# Shaping a nanobody against a plastocyanin-like domain

The target was a plastocyanin-like domain-containing protein from the Terrabacteria group, possibly just one domain of it.

Target sequence: MAITLTGGMAEYDWGIDGRRFDMNQPLDGAHEIREGERVRFTITNDTEMWHPFHLHGHTYQHEGGGPRKDTSIILPKQALTVDFDADNPGLWVAHCHNIYHAETGMTTVIGYRA

Starting nanobody (VHH): AVQLQASGGGFVQPGGSLRLSCAASGFTDDDYIMGWFRQAPGKEREFVSAIYWKYGDTYYADSVKGRFTISRDNSKNTVYLQMNSLRAEDTATYYCAATDIYYDFTEDNVLYWGQGTQVTVSS

The two are predicted to dock like this:
């Protein structure tokens, strides 16, 4: 599952996959997962700023293993591949942990498919 | 209040090594980034290296990758910058810096600065 962090300082249009999160349409562009799956996200930072990627409700491991964590900084133009278990059904969010970037639109819903 | 105390600067010949230290106090959690900036005379302050305290992930400017290593000692709330293979262009005042994960780790948004420590690389 691919997630691209997008936006810039000039337009201040922080988003995911070129889309700014809209609180009035929170499921638009939502990322769907299924209970019991091991989910892989590939997160690409297609911006000129570093972004702490933060996942609610789960902890992930970086590709290749290691400790479980919920926040990882992704440097400009770099990518991170993570794996987590879909073992906590609900509606969750993932976002840049910088509060201004998240509130501007760098947020996506992570939803369990019924 | 967060306070940062940097030390370890000095004079060294090209190819030499130095180790900088920065002790921190006053943080209330582990969701912070701590690291180093440097400023040569007449230049802008620039990012050198950082560590995300909670998980220990490290980051480096391209100009220092492979030569500098950032590390931490959790028991002393201290970061270290091991600087190897030093070059004349590494001559600068080095500043310890810290901010919460909620802010950018850039010169304009760093919340806390230590006093500078001088590193001079000269033959």
């Amino acid at each position: 599952m691919a997630i691209t962090l997008t936006g810039g300082m000039a337009e201040y249009d922080w988003g995911i996959d070129g889309r700014r999160f809209d609180m009035n349409q929170p499921l638009d562009g939502a990322h769907e997962i299924r209970e019991g799956e091991r989910v892989r996200f590939t997160i690409t930072n297609d911006t000129e700023m570093w972004h702490p990627f933060h996942l609610h409700g789960h902890t992930y491991q970086h590709e290749g293993g290691g400790p479980r964590k919920d926040t990882s900084i992704i440097l400009p133009k770099q990518a991170l591949t993570v794996d987590f278990d879909a073992d906590n059904p609900g509606l969750w969010v993932a976002h840049c942990h910088n509060i201004y970037h998240a509130e501007t639109g760098m947020t996506t819903v992570i939803g369990y498919r019924a | 209040a967060v306070q940062l105390q940097a030390s370890g600067g000095g004079f060294v010949q090209p190819g030499g090594s130095l180790r900088l230290s920065c002790a921190a106090s006053g943080f209330t959690d582990d969701d912070y980034i701590m690291g180093w900036f440097r400023q040569a005379p007449g230049k802008e302050r620039e990012f050198v290296s950082a560590i995300y305290w909670k998980y220990g992930d490290t980051y480096y400017a391209d100009s220092v990758k492979g030569r500098f290593t950032i590390s931490r000692d959790n028991s002393k709330n201290t970061v270290y910058l091991q600087m190897n293979s030093l070059r004349a262009e590494d001559t600068a005042t080095y500043y310890c810096a810290a901010t919460d994960i909620y802010y950018d780790f850039t010169e304009d948004n760093v919340l806390y600065w230590g006093q500078g420590t001088q590193v001079t690389v000269s033959s």

Numbering is sequential along each chain and follows no antibody scheme. The target site comprised strand residues Pro52 and Thr71 to Ile73, helical residues Ile99 to His101, and loop residues Trp50, Lys69, Asp70, Leu75, His97 and Asn98. Every structure here was modelled, and every verdict on binding was a prediction from those models, not a measurement.

## The binding loops CDR2 and CDR3

Step 1 tried Tyr59Met + Asp104Ser. In CDR2, Tyr59 had rested on target Ile73 and Leu75 and hydrogen-bonded to the Ile73 backbone. In CDR3, Asp104 had touched target Met49 and hydrogen-bonded to Asn98. The pair left a far weaker predicted binder. No reliable bound arrangement emerged, so the loss of those hydrogen bonds was only a possible cause.

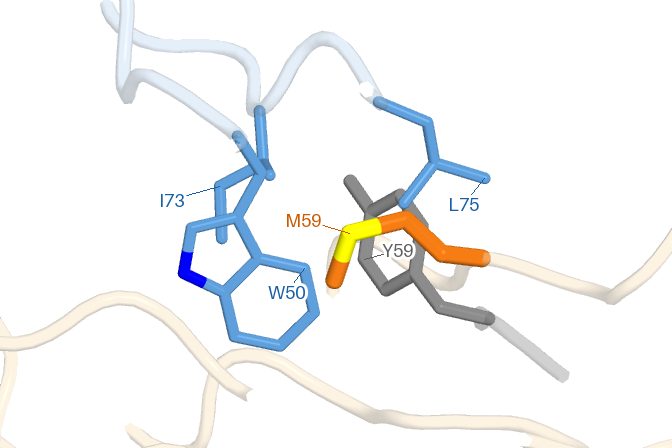
Tyr59Met, with the old side chain in gray, the new one in orange, and target Trp50, Ile73 and Leu75 in blue. Throughout, dashed lines are the polar contacts of just the one model drawn; the text goes by what most predictions agree on, which may be fewer bonds.

Step 2 looked at Tyr102Arg + Asn109Tyr. Tyr102 had lain against target His97, its backbone bonded to Asn98, while Asn109 had no lasting contact. The prediction was enhanced binding, and both swaps were kept. Arg102 still met His97 but now made a backbone-to-backbone hydrogen bond with target Ile99; Tyr109 found no steady partner. The loop may have seated better, although such a bond does not require arginine.

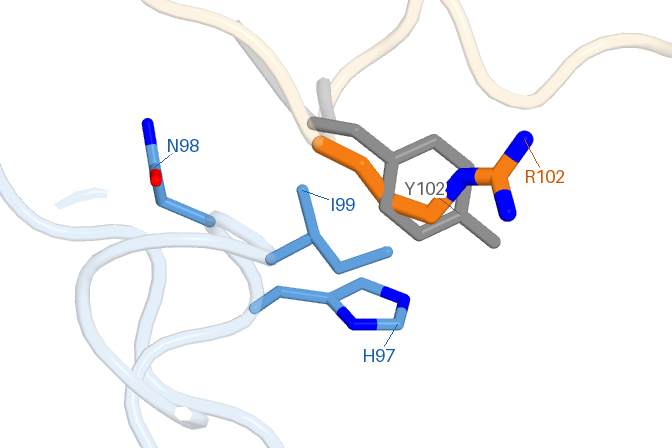
Tyr102Arg beside target His97, Asn98 and Ile99.

Step 3 combined Tyr55Leu + Ile101Leu + Tyr103Glu. Tyr55 had touched target Lys69 and Thr71 and hydrogen-bonded to Asp70, including its backbone. Ile101 had met target Pro52, Ile73 and His97, and Tyr103 target Tyr100. Predicted binding seemed far lower than for the best design so far, and the nanobody could not be placed reliably. Removing aromatic rings from both loops plausibly cost too much packing.

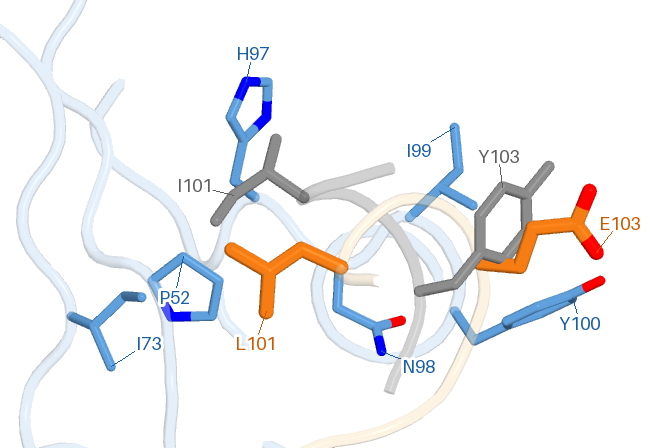
Ile101Leu + Tyr103Glu near target Pro52, Ile73 and His97 to Tyr100.

Step 4 made Tyr52Trp + Ile101Val, enlarging the ring against target Thr71 and shortening the side chain against target Pro52, Ile73 and His97. In this binder, the pair sharply reduced predicted binding and left the docking uncertain. Both swaps were chemically conservative, which suggested that exact shape mattered at one or both positions.

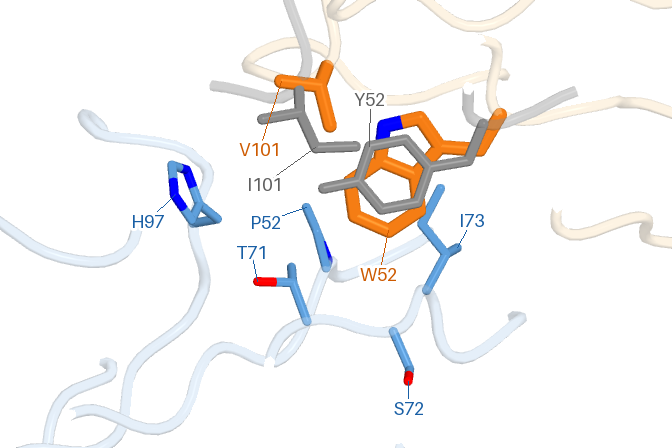
Tyr52Trp + Ile101Val near target Pro52, Thr71, Ile73 and His97.

Step 5 tried Thr99Ser + Arg102Tyr + Glu107Arg. Of these, only Arg102 had steadily touched the target, at His97 and Ile99. The swaps left a weaker predicted binder. Tyr102 kept those contacts and the other two gained none, but binder Lys54 lost its salt bridge to target Asp70, hinting at an indirect shift in fit.

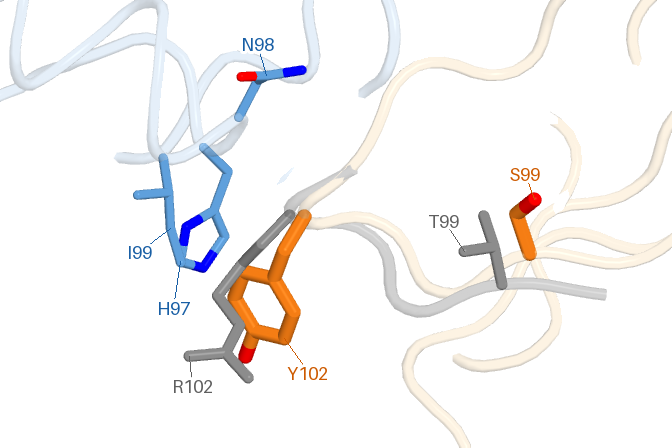
Arg102Tyr + Thr99Ser with target His97, Asn98 and Ile99.

## CDR1 and the surrounding loop positions

Step 6 examined Asp31Val + Asp57Leu. Asp31 had only grazed target His97, whereas Asp57 had formed a salt bridge with target Lys69. The prediction was greatly reduced binding, with no trustworthy model of the complex. Leucine can neither pair with a charge nor hydrogen-bond through its side chain, which may have mattered at binder position 57.

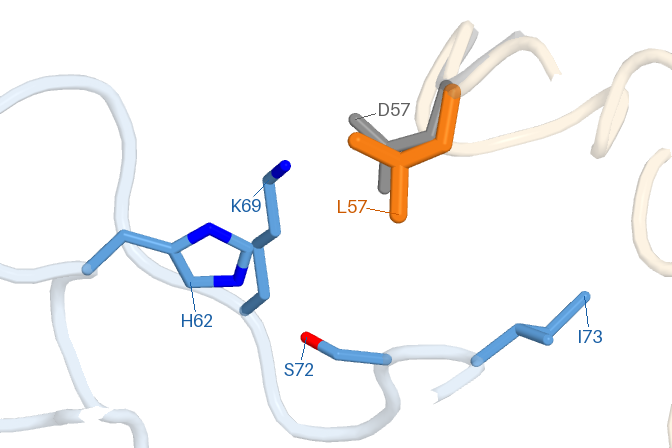
Asp57Leu, laid onto the earlier design's pose, with target His62, Lys69, Ser72 and Ile73.

Step 7 combined Asp31Met + Lys54Arg + Arg102Thr. Asp31 had brushed target His97, Lys54 had paired with target Asp70, and Arg102 had held target His97 and Ile99. Computed binding seemed far lower than for the best design so far. Met31 still brushed His97, but Arg54 lost the salt bridge, Thr102 made only a backbone bond to target Asn98, and binder Tyr103 left target Tyr100. Both CDR2 and CDR3 had apparently loosened.

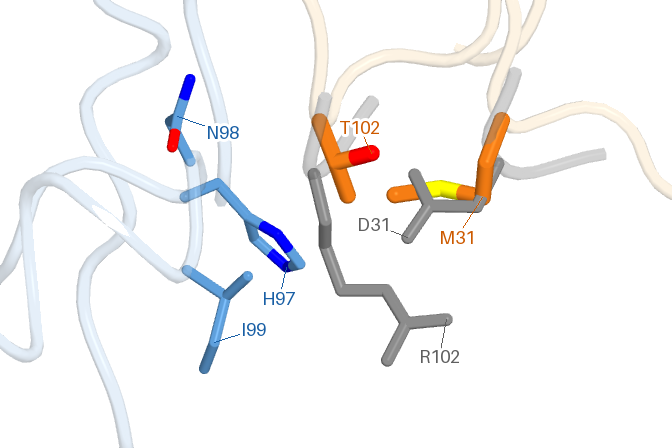
Arg102Thr + Asp31Met beside target His97, Asn98 and Ile99.

Step 8 made Met34Ile + Thr99Gly + Leu111Gln, all at positions without lasting target contact. Together they boosted predicted binding and were carried forward. The new residues did not engage the target either, but binder Tyr103 gained packing against target Ile99. Glycine permits unusual backbone angles and may have let CDR3 settle, though no swap could be credited alone.

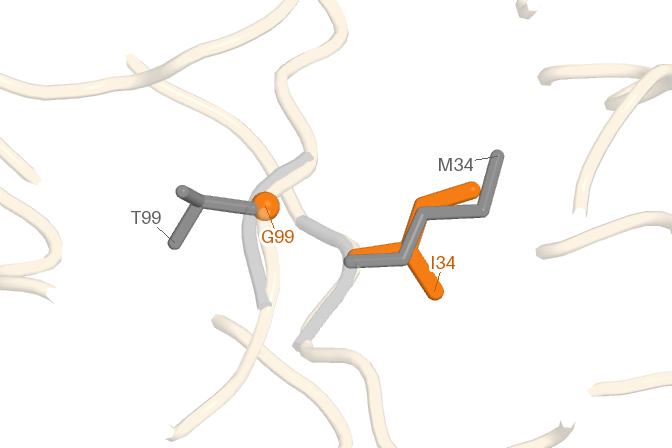
Met34Ile + Thr99Gly, with no target residue close enough to draw.

Step 9 tried Ile33Leu + Tyr55Thr + Tyr103Thr. Ile33 had touched target Trp50 and Ile73, Tyr55 target Lys69 to Thr71, and Tyr103 target Ile99 and Tyr100. The swaps left a much weaker predicted binder with no dependable placement. Threonine has a hydroxyl, but it probably lacked the reach and flat surface of the tyrosines it replaced.

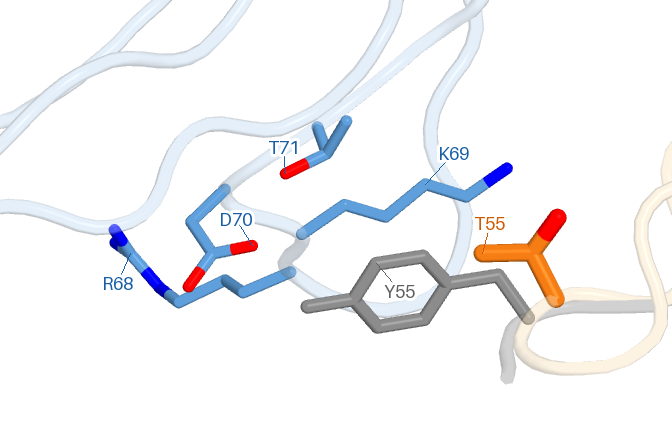
Tyr55Thr beside target Arg68, Lys69, Asp70 and Thr71.

## The target's Trp50 patch and helix

Step 10 looked at Tyr32Ile + Tyr59Val. Tyr32 had no steady partner, and Tyr59 had lain on target Ile73 and Leu75. The prediction was enhanced binding, and this became the best design so far. Ile32 made no lasting contact, while Val59 kept both partners and added target Trp50. Binder Asp57 traded its Lys69 salt bridge for packing on target Ile73 and a bond to its backbone, and binder Tyr109 reached target Tyr100. Binder Ile33 and Ile101 eased off Ile73. Compact valine may have let CDR2 sit closer to this hydrophobic patch.

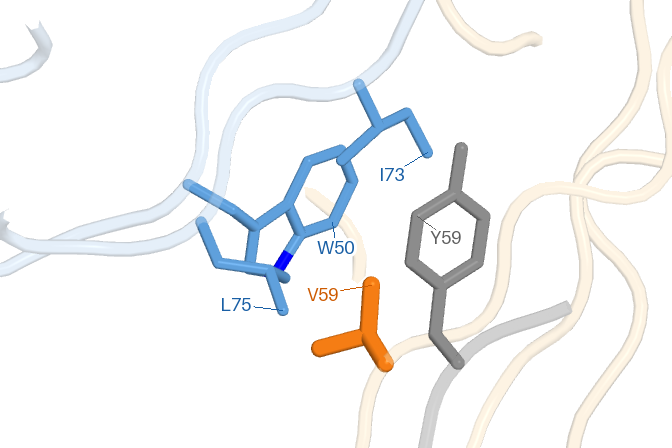
Tyr59Val beside target Trp50, Ile73 and Leu75.

Step 11 paired Arg102Tyr + Tyr103His. Arg102 had contacted target His97 and Ile99, and Tyr103 target Ile99 and Tyr100. Predicted binding seemed about level with the best design so far, which was retained. Tyr102 reproduced the arginine's contacts, and His103 kept only Tyr100. The positive charge thus appeared dispensable, and a smaller ring next door adequate.

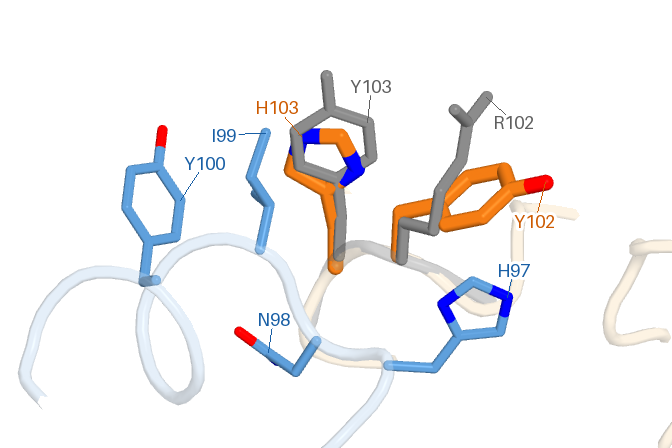
Arg102Tyr + Tyr103His near target His97 to Tyr100.

Step 12 made Arg102Asn + Phe105Arg. Arg102 had held target His97 and Ile99, and Phe105 had leaned on target Trp50. In this binder, the swaps greatly reduced predicted binding, and no contacts could be assigned with confidence. A flexible, charged arginine may have been a poor substitute for the ring, or asparagine too short to cover His97.

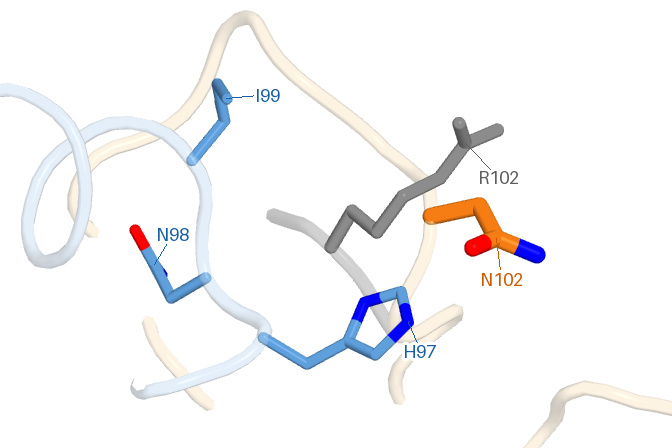
Arg102Asn beside target His97, Asn98 and Ile99.

Step 13 tried Tyr52Gln + Ile101Asn + Phe105Trp, at residues that had touched target Thr71, Pro52 and Trp50, respectively. This left a far weaker predicted binder whose position on the target was unclear. Polar amides are costly to bury without hydrogen-bond partners, a plausible cause, though the bulkier tryptophan could also have contributed.

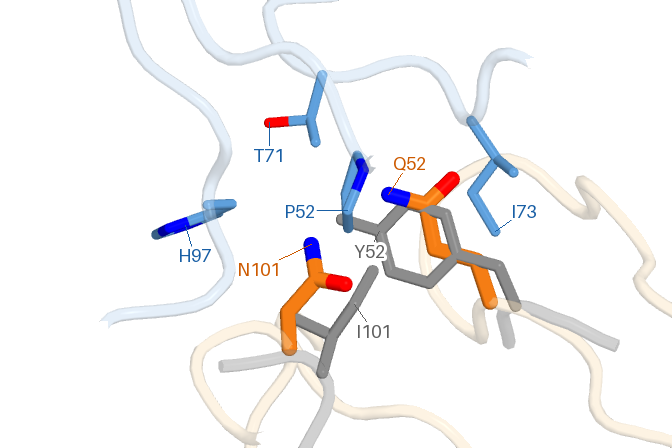
Ile101Asn + Tyr52Gln near target Pro52, Thr71, Ile73 and His97.

## CDR2 along target Lys69 to Leu75

Step 14 examined Tyr52Thr + Tyr55Phe + Tyr103Phe. Tyr52 had met target Thr71, Tyr55 had touched target Lys69 and Thr71 while bonding to Asp70, and Tyr103 had covered target Ile99 and Tyr100. The prediction was much weaker binding. Both phenylalanines kept their packing, but the Asp70 bonds vanished and Thr52 moved to target Ile73. Those changes apparently outweighed renewed contacts from binder Ile33 to target Trp50 and binder Asp57 to target Lys69.

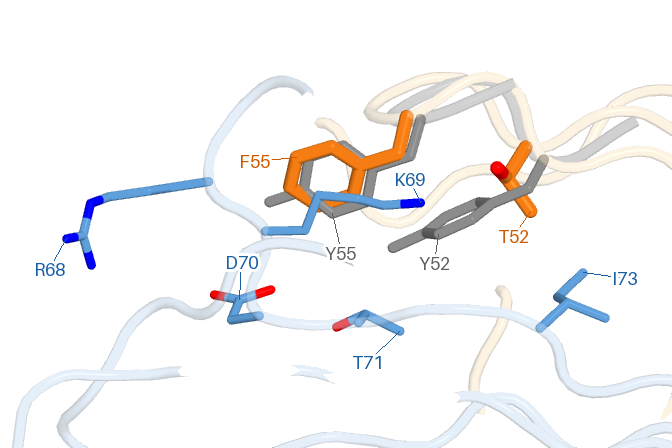
Tyr55Phe + Tyr52Thr near target Arg68 to Thr71 and Ile73.

Step 15 paired Tyr55Asn + Val59Tyr. Tyr55 had engaged target Lys69 to Thr71, and Val59 target Trp50, Ile73 and Leu75. Modelled binding seemed far lower than for the best design so far. Asn55 made only a bond to the Thr71 backbone, and Tyr59 bonded to the Ile73 backbone but missed Trp50, which binder Phe47 and Ala50 now touched. Binder Asp57 returned from Ile73 to Lys69, and binder Tyr109 left target Tyr100. The fit gained in step 10 appeared undone.

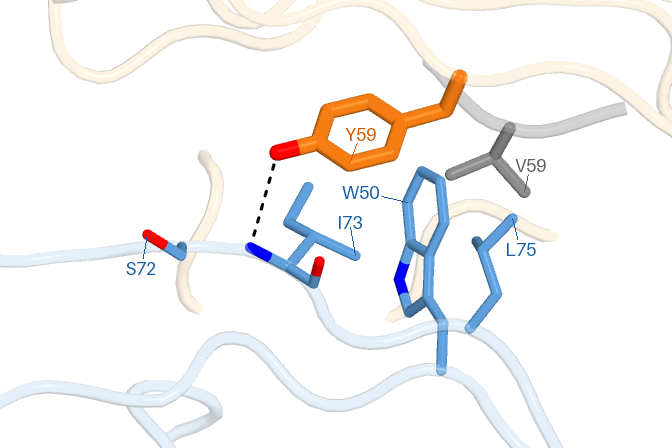
Val59Tyr beside target Trp50, Ser72, Ile73 and Leu75.

Step 16 made Val59Tyr + Arg102Tyr, replacing the valine on target Trp50, Ile73 and Leu75 and the arginine on target His97 and Ile99. The pair sharply reduced predicted binding. Tyr102 kept its position's contacts, but Tyr59 missed Trp50 and binder Asp57 again switched to target Lys69. Binder Ile33 regained Trp50 and Ile73, while binder Tyr103 lost Ile99. Since Tyr102 had been tolerated in step 11, the bulk of Tyr59 was the likelier cause.

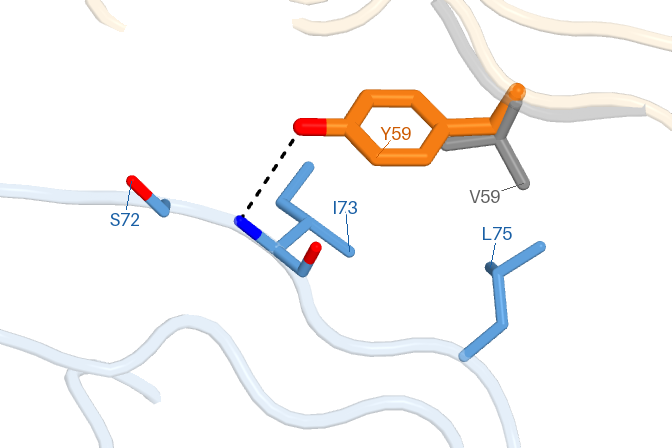
Val59Tyr, with the old binder laid onto the new pose, near target Ser72, Ile73 and Leu75.

## The target's His97 and Asp70 loops

Step 17 tried Ile33Arg + Arg102Glu. Ile33 had skimmed target Trp50 and Ile73, and Arg102 had held target His97 and Ile99. The swaps left a far weaker predicted binder. Arg33 lay against Trp50 and binder Asp57 paired with target Lys69, while Glu102 kept the backbone bond but lost His97. Either that loss or a charge beside the hydrophobic patch could have been responsible.

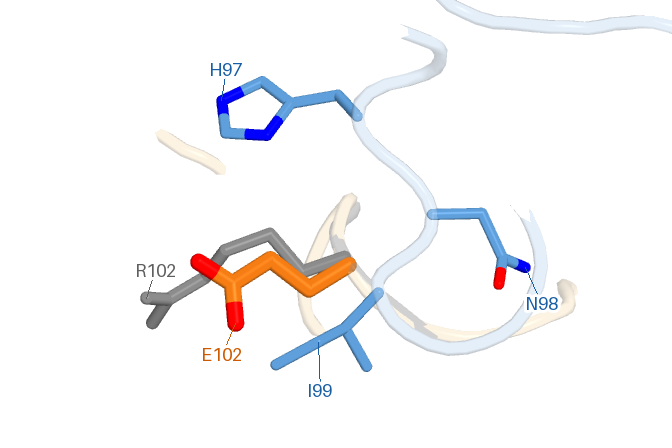
Arg102Glu beside target His97, Asn98 and Ile99.

Step 18 looked at Arg102His + Tyr109Ser. Arg102 had contacted target His97 and Ile99, and Tyr109 target Tyr100. The prediction was essentially unchanged binding, and the swaps were not adopted. His102 preserved both contacts, Ser109 made none, and binder Asp57 regained its salt bridge to target Lys69. The Tyr109 contact seemed either minor or compensated.

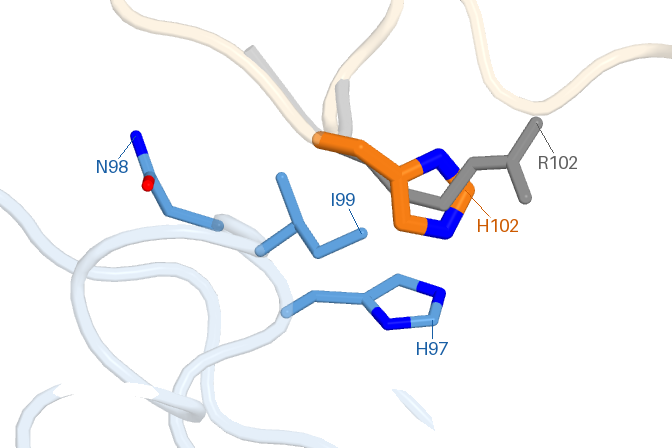
Arg102His beside target His97, Asn98 and Ile99.

Step 19 paired Tyr55Phe + Arg102Tyr. Tyr55 had rested on target Lys69 and Thr71 and bonded to Asp70, and Arg102 had met target His97 and Ile99. Predicted binding seemed far lower than for the best design so far. Tyr102 kept its contacts and Phe55 its packing, so only the Asp70 hydrogen bonds disappeared. Read alongside step 11, this pointed to the Tyr55 hydroxyl, although its removal was never tested alone.

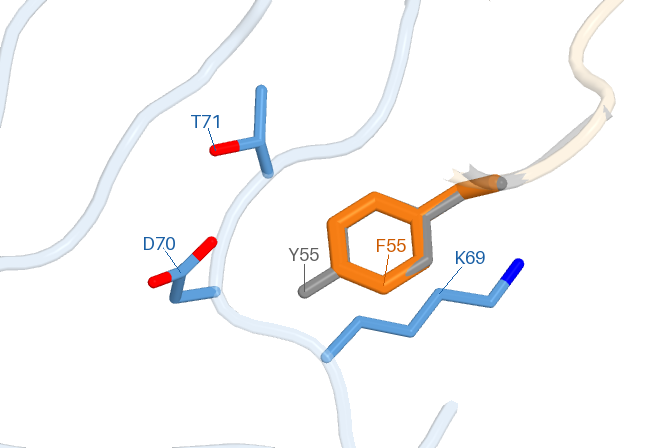
Tyr55Phe beside target Lys69, Asp70 and Thr71.

## The whole interface

The overall best was the design from step 10, carrying Tyr32Ile + Met34Ile + Tyr59Val + Thr99Gly + Tyr102Arg + Asn109Tyr + Leu111Gln. It was predicted to bind far better than the start, with a confidently modelled interface.

Final sequence: AVQLQASGGGFVQPGGSLRLSCAASGFTDDDIIIGWFRQAPGKEREFVSAIYWKYGDTVYADSVKGRFTISRDNSKNTVYLQMNSLRAEDTATYYCAAGDIRYDFTEDYVQYWGQGTQVTVSS

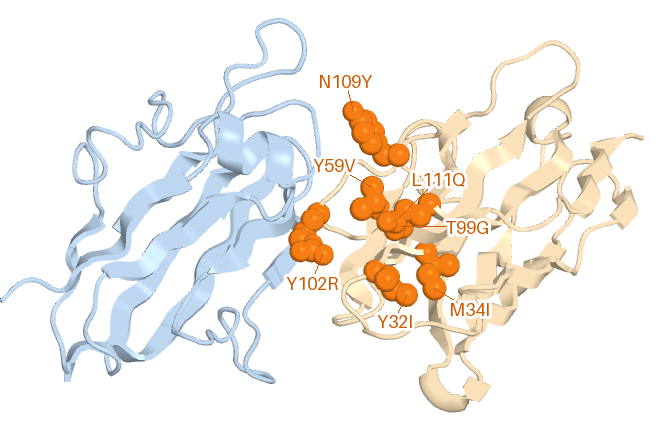
The final complex, with the target pale blue, the binder pale orange, and side chains that differ from the start as orange spheres.

In the binder's CDR2, the predictions favored Tyr52 against target Thr71, and Tyr55 with its ring on target Lys69 and Thr71 and its hydroxyl free to bond to Asp70. They also favored polar Asp57 at the target's Ile73 backbone and a small hydrophobic Val59 on target Trp50, Ile73 and Leu75.

In CDR3, they favored branched Ile101 on target Pro52, a ring at position 103 on target Tyr100, and Phe105 on target Trp50, with Asp104 bonded to target Asn98. Binder position 102 accepted arginine, tyrosine or histidine, each covering target His97 while its backbone bonded to target Ile99.

Because swaps always came in groups, these preferences remained inferences. The predictions argued against removing the binder's Tyr55 hydroxyl, restoring bulk at 59, putting threonine, asparagine or glutamate at 102, adding charge at 33, 103 or 105, and reshaping Tyr52 or Ile101, even conservatively.